# Exploring a nanobody interface with ribosomal protein L7

The target is 50S ribosomal protein L7 from Clostridiaceae: MSRFLSFLGITRKSGNAVLGYNKNEETLRTGRLHLLIVSKDAAQNTKEKFVKLAGEAGVPLIEDFTPYELGQALGMDEIAVVGIKDAKMAAKLLSIAGQGQENNK

The starting nanobody, numbered sequentially rather than by an antibody scheme: DVQLVESGGGLVQPGGSLRLSCVASGFFVRFYNMGWVRQAPGKGLEWVSEINQVGTTSYADSVKGRFAISRDNAKNTLYLQMNRLKPEDTAVYYCARGEIRRLRGFYAGQGTQVTVSS

All structures and effects on binding here come from computation, so they are plausible estimates rather than measurements.

## 1. R30H

Q: What happens when the binder's R30 becomes histidine?

A: R30H ranks far worse than the start. Arginine only grazes target A97 and Q101, yet the mutant cannot be placed reliably on the target. Such light contacts do not explain so large an effect.

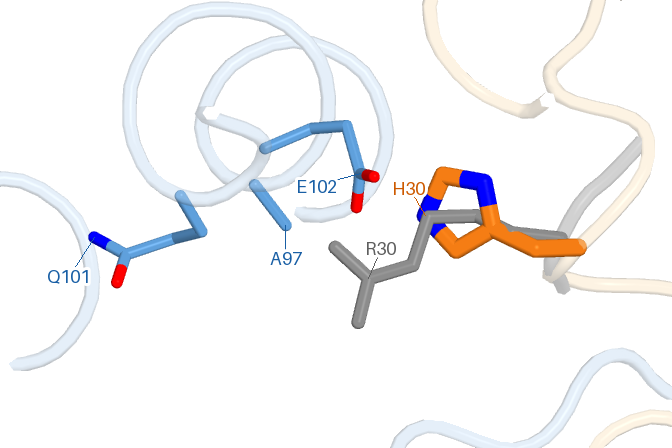
R30H overlaid on the earlier pose near target A97, Q101 and E102, with the old side chain gray, the new one orange and target residues blue. Dashes in these pictures mark polar contacts in a single prediction; a bond that most other predictions lack is treated as absent in the text.

## 2. F31N

Q: How does a small polar asparagine fare at binder position 31?

A: F31N is predicted to impair binding severely. Phenylalanine packs against target I62, L94 and A97 while its backbone hydrogen-bonds to that of L61. The mutant has no dependable pose, probably because an amide suits this hydrophobic patch poorly.

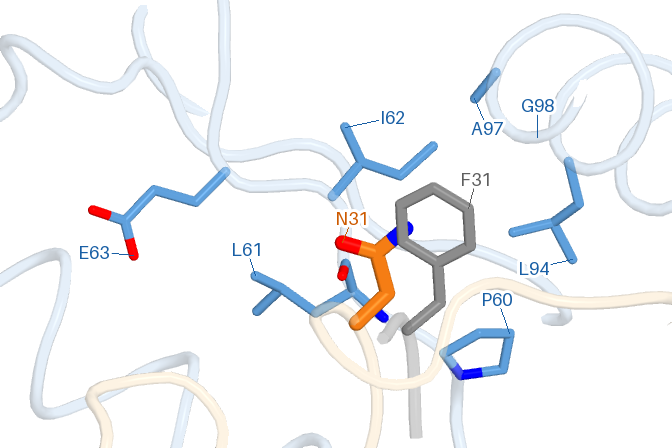
F31N with target P60, L61, I62, L94 and A97.

## 3. F31I

Q: What about hydrophobic isoleucine there?

A: F31I also ranks far worse, and its placement is uncertain. Hydrophobicity alone seems insufficient: covering target I62, L94 and A97 may take a broad, flat ring.

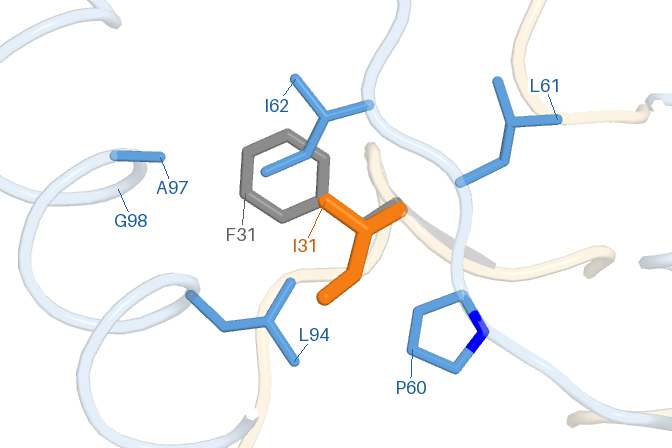
F31I overlaid on the earlier pose, beside target I62, L94 and A97.

## 4. V54T

Q: What follows from swapping a methyl group of binder V54 for a hydroxyl?

A: V54T is predicted to improve binding and becomes the current lead. Valine rests against target V51, whereas threonine only brushes V51 and E63. A hydroxyl may be more comfortable near the charged E63. Binder F31 also gains packing against target G98.

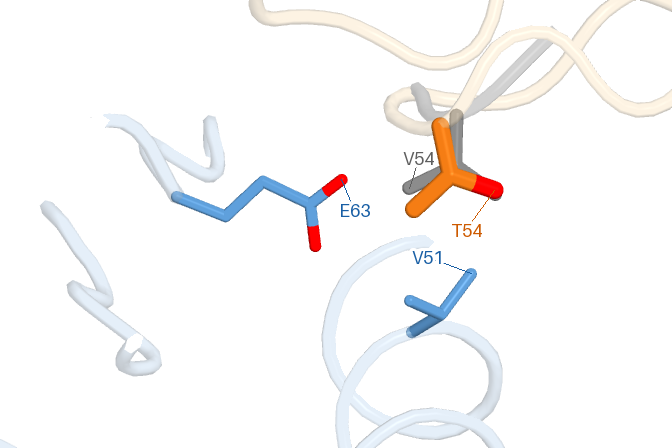
V54T with target V51 and E63.

## 5. F31Y

Q: And if a hydroxyl goes on the ring of binder F31?

A: Predicted affinity decreases with F31Y. Tyrosine keeps the backbone bond to target L61 and the packing against I62, L94 and A97, though not G98. It hydrogen-bonds to the A97 backbone, while binder R30 loses its own bond there, suggesting an unprofitable exchange.

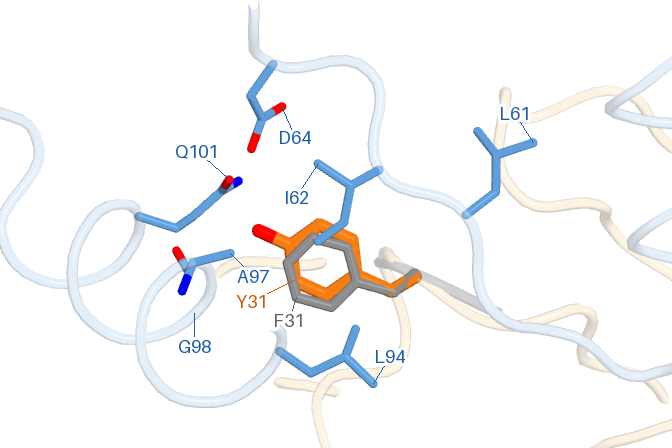
F31Y with target L61, I62, L94, A97 and G98.

## 6. F28L

Q: How does leucine compare with phenylalanine at binder position 28?

A: F28L is predicted to be strongly deleterious. Both side chains lie against target G98, but binder F31 loses its contact with that glycine. The F28 ring may help seat its neighbor on the target helix.

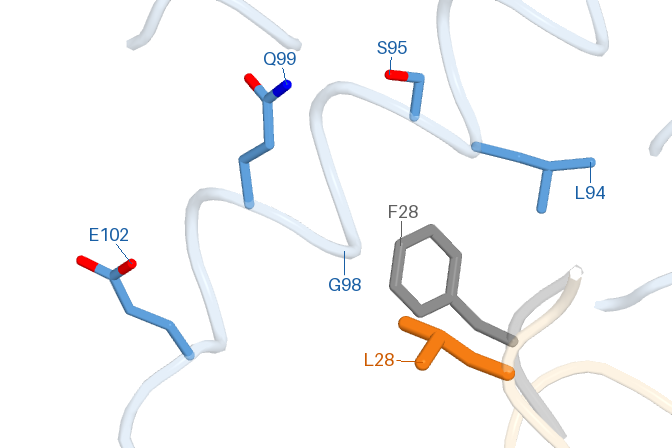
F28L with target L94, S95, G98 and Q99.

## 7. F31L

Q: What does leucine do at binder position 31?

A: F31L ranks far worse than the current lead. No trustworthy pose replaces the one in which phenylalanine covers target I62, L94, A97 and G98. As with isoleucine, the missing ring is the likely cause.

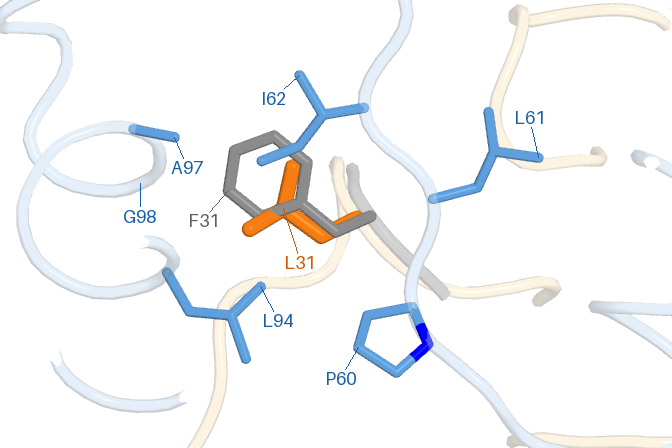
F31L with target I62, L94, A97 and G98.

## 8. Y32W/N33G

Q: What if binder Y32 grows to tryptophan while N33 shrinks to glycine?

A: Y32W/N33G is predicted to boost binding, and both mutations are carried forward. Tryptophan, like tyrosine, sits against target P60. Glycine gives up asparagine's faint contact with target G55, and binder E99 now meets target A57. A wider aromatic face may suit proline, but neither mutation is tested alone, so the credit cannot be assigned.

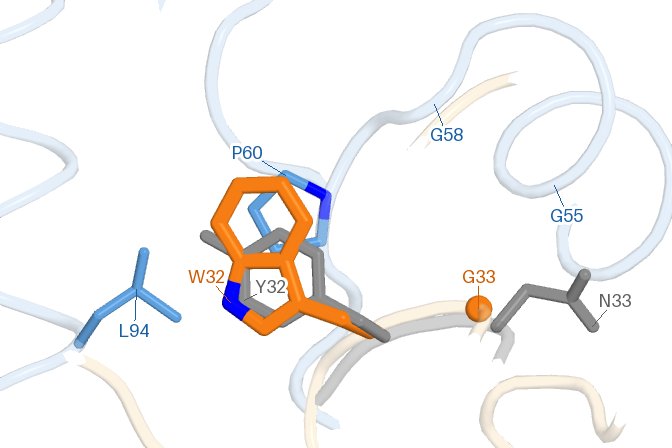
Y32W/N33G with target G55, G58, P60 and L94.

## 9. G98L

Q: What comes of giving the binder's own G98 a leucine side chain?

A: Predicted affinity falls sharply with G98L. Glycine skims target G55 and G58, and leucine skims only G58. Binder R30 loses its bond to target A97, and binder E99 leaves target A57, so the added bulk may disturb the binding loops.

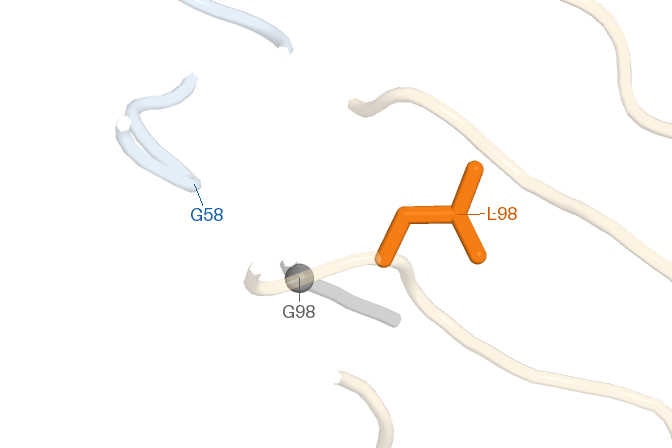
Binder G98L with target G58.

## 10. W32L

Q: How does the binder respond to leucine in place of W32?

A: W32L is predicted to diminish binding greatly. Leucine still reaches target P60, but binder Q53 loses its hydrogen bond to the target V59 backbone. Binder T54 and E99 also lose their packing against target V51 and A57, respectively. An aromatic ring here may position the surrounding interface.

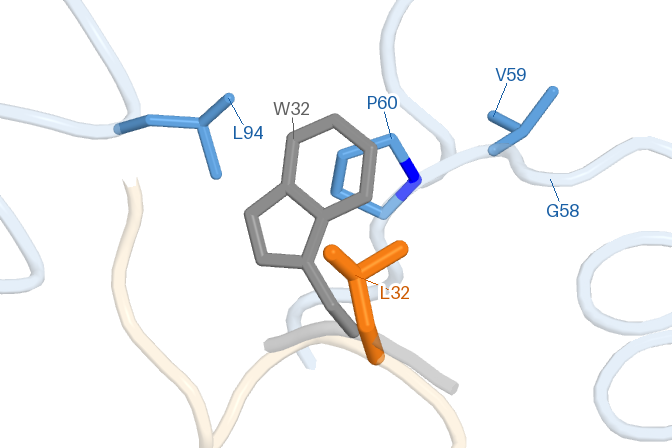
W32L with target G58, V59, P60 and L94.

## 11. F31E

Q: What is the effect of a negative charge at binder position 31?

A: F31E ranks far worse, with no convincing bound arrangement. Taking phenylalanine's place against target I62 and L94 would probably strip water from the carboxylate without offering it a partner.

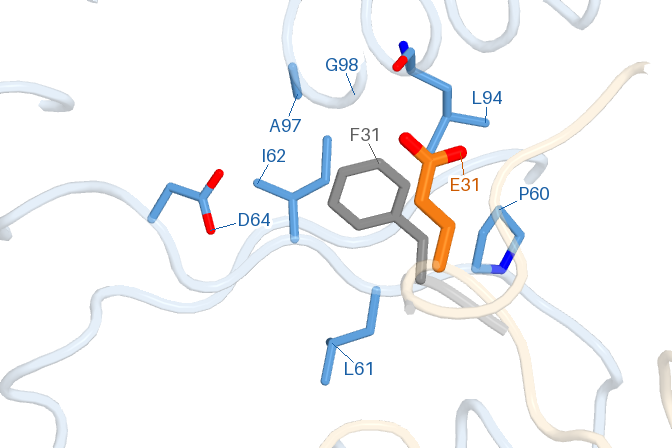
F31E overlaid on the earlier pose, near target I62, D64, L94 and A97.

## 12. R30Y

Q: What if binder R30 trades its charge for a tyrosine ring?

A: R30Y is predicted to be highly deleterious. In the current lead, arginine forms a salt bridge with target D64 and a hydrogen bond to the A97 backbone. Tyrosine instead leans on target Q101, and the pose shifts. Together with R30H, this suggests that arginine's reach and charge matter.

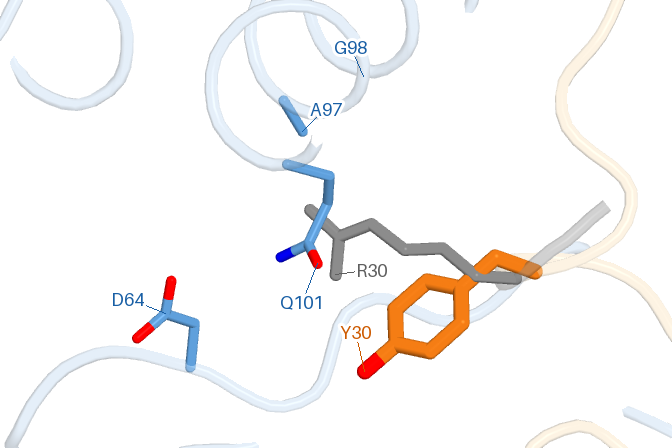
R30Y with target D64, A97, G98 and Q101.

## 13. T54H

Q: How does histidine compare with threonine at binder position 54?

A: Predicted affinity increases, and the T54H mutant becomes the current lead. Threonine packs only against target V51, while histidine spans K47, V51 and E63 and hydrogen-bonds to E63. Its ring offers both a packing surface and polar nitrogens, which appears to suit this mixed patch.

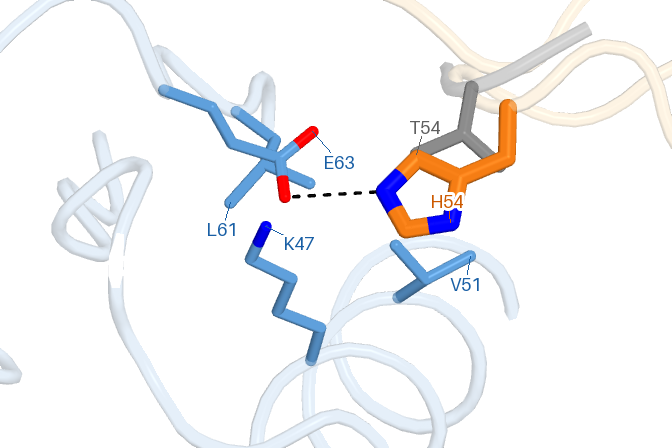
T54H with target K47, V51, L61 and E63.

## 14. G33L

Q: What happens when binder G33 becomes leucine?

A: G33L is predicted to be beneficial and is kept. Glycine has no lasting target contact, whereas leucine settles against target G55, plausibly filling space that this helical glycine leaves open. Binder F28 gains target Q99, and binder E99 moves from target A57 to E56, although binder Q53 loses its bond to target V59.

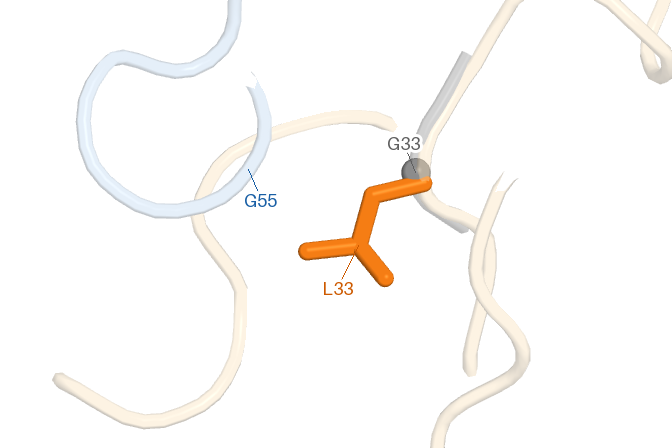
G33L with target G55.

## 15. H54G

Q: What does removing the side chain of binder H54 do?

A: H54G ranks worse. Glycine scarcely reaches target V51 and E63, so histidine's packing and hydrogen bond disappear. Binder F28 loses target Q99, and binder Q53 loses target V51. Q53 regains its bond to target V59, apparently too little compensation.

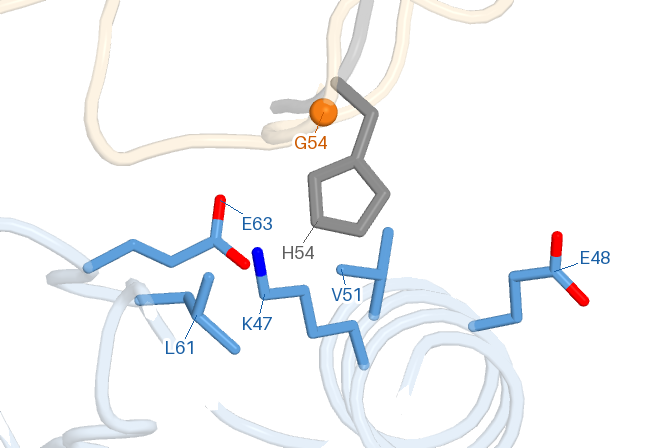
H54G with target K47, V51 and E63.

## 16. H54T/T56S

Q: What if binder position 54 returns to threonine while T56 becomes serine?

A: H54T/T56S is predicted to impair binding. Threonine only grazes target K47, V51 and E63, and binder F28 and Q53 change contacts as in H54G. Neither residue at position 56 steadily touches the target, so losing histidine is the likelier cause, in line with T54H.

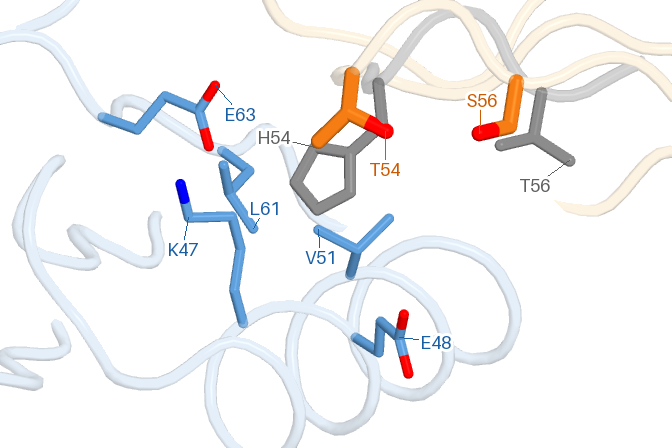
H54T/T56S with target K47, V51 and E63.

## 17. Q53G

Q: How does glycine fare in place of binder Q53?

A: Q53G ranks far worse, and its position on the target becomes uncertain. In the current lead, glutamine lies against target V51 and L61. That packing seems important even without the hydrogen bond to target V59.

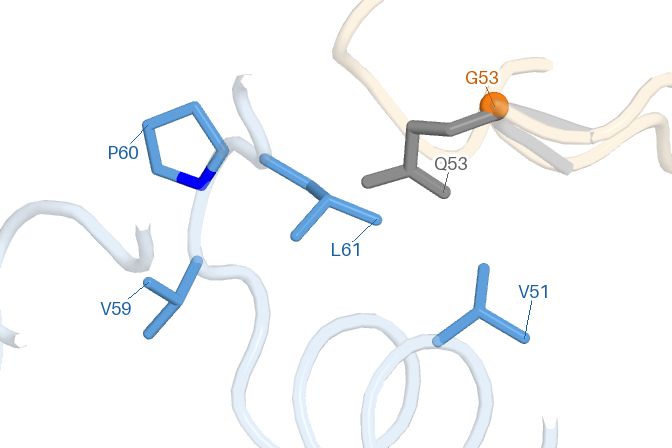
Q53G overlaid on the earlier pose, beside target V51, V59, P60 and L61.

## 18. F28H/H54V

Q: What results from histidine at binder position 28 together with valine at 54?

A: Predicted affinity decreases steeply with F28H/H54V. H28 keeps contact with target G98 but loses Q99. V54 packs against target V51 and E63 but lacks the K47 contact and the E63 hydrogen bond. Binder Q53 again exchanges target V51 for its bond to V59. Either mutation, or both, could be responsible.

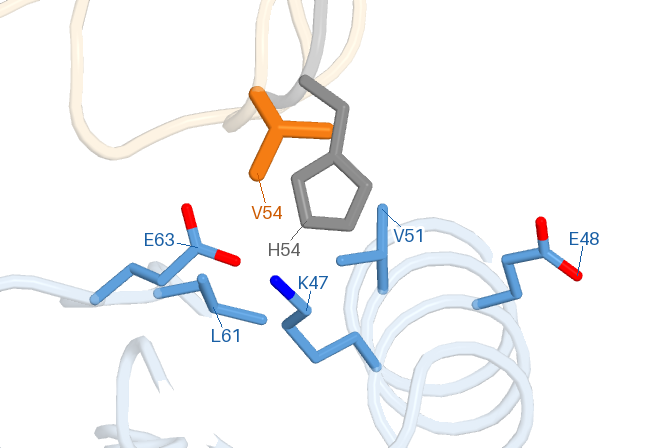
H54V with target K47, V51 and E63.

## What this target wants from a binder

The best design carries Y32W/N33L/V54H, ranks far better than the start and has a confidently predicted interface: DVQLVESGGGLVQPGGSLRLSCVASGFFVRFWLMGWVRQAPGKGLEWVSEINQHGTTSYADSVKGRFAISRDNAKNTLYLQMNRLKPEDTAVYYCARGEIRRLRGFYAGQGTQVTVSS

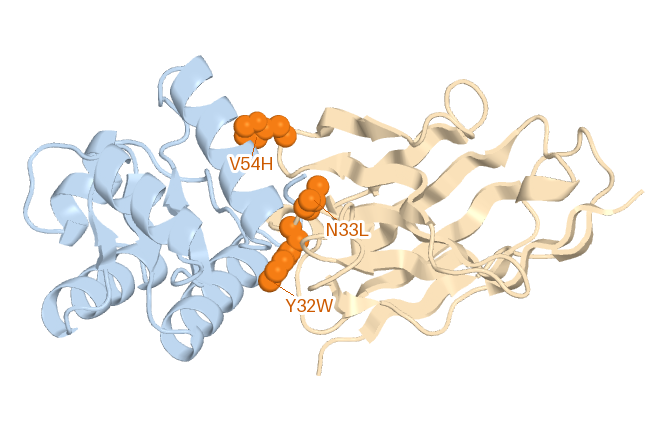
The final complex, with the target pale blue, the binder pale orange and side chains that differ from the start as orange spheres.

The predictions favor an aromatic core on the binder. F31 covers target I62, L94, A97 and G98 and pairs its backbone with L61. Beside it, binder F28 lies against target G98 and Q99, and binder W32 against target P60.

Around this core, they favor a long, positive arginine at binder position 30 for target D64 and the A97 backbone, and a hydrophobic leucine at 33 over target G55. Glutamine at 53 packs against target V51 and L61, while histidine at 54 combines packing with a hydrogen bond to target E63. Binder N52 and E99 touch target V51 and E56, respectively, but their preferences are untested.

The predictions disfavor leucine in place of the aromatic rings, every substitute tried for F31 or R30, glycine at 53 or 54, and leucine's bulk at binder position 98. As F28L and W32L suggest, a mutation can keep its own contact and still diminish predicted binding as its neighbors lose theirs.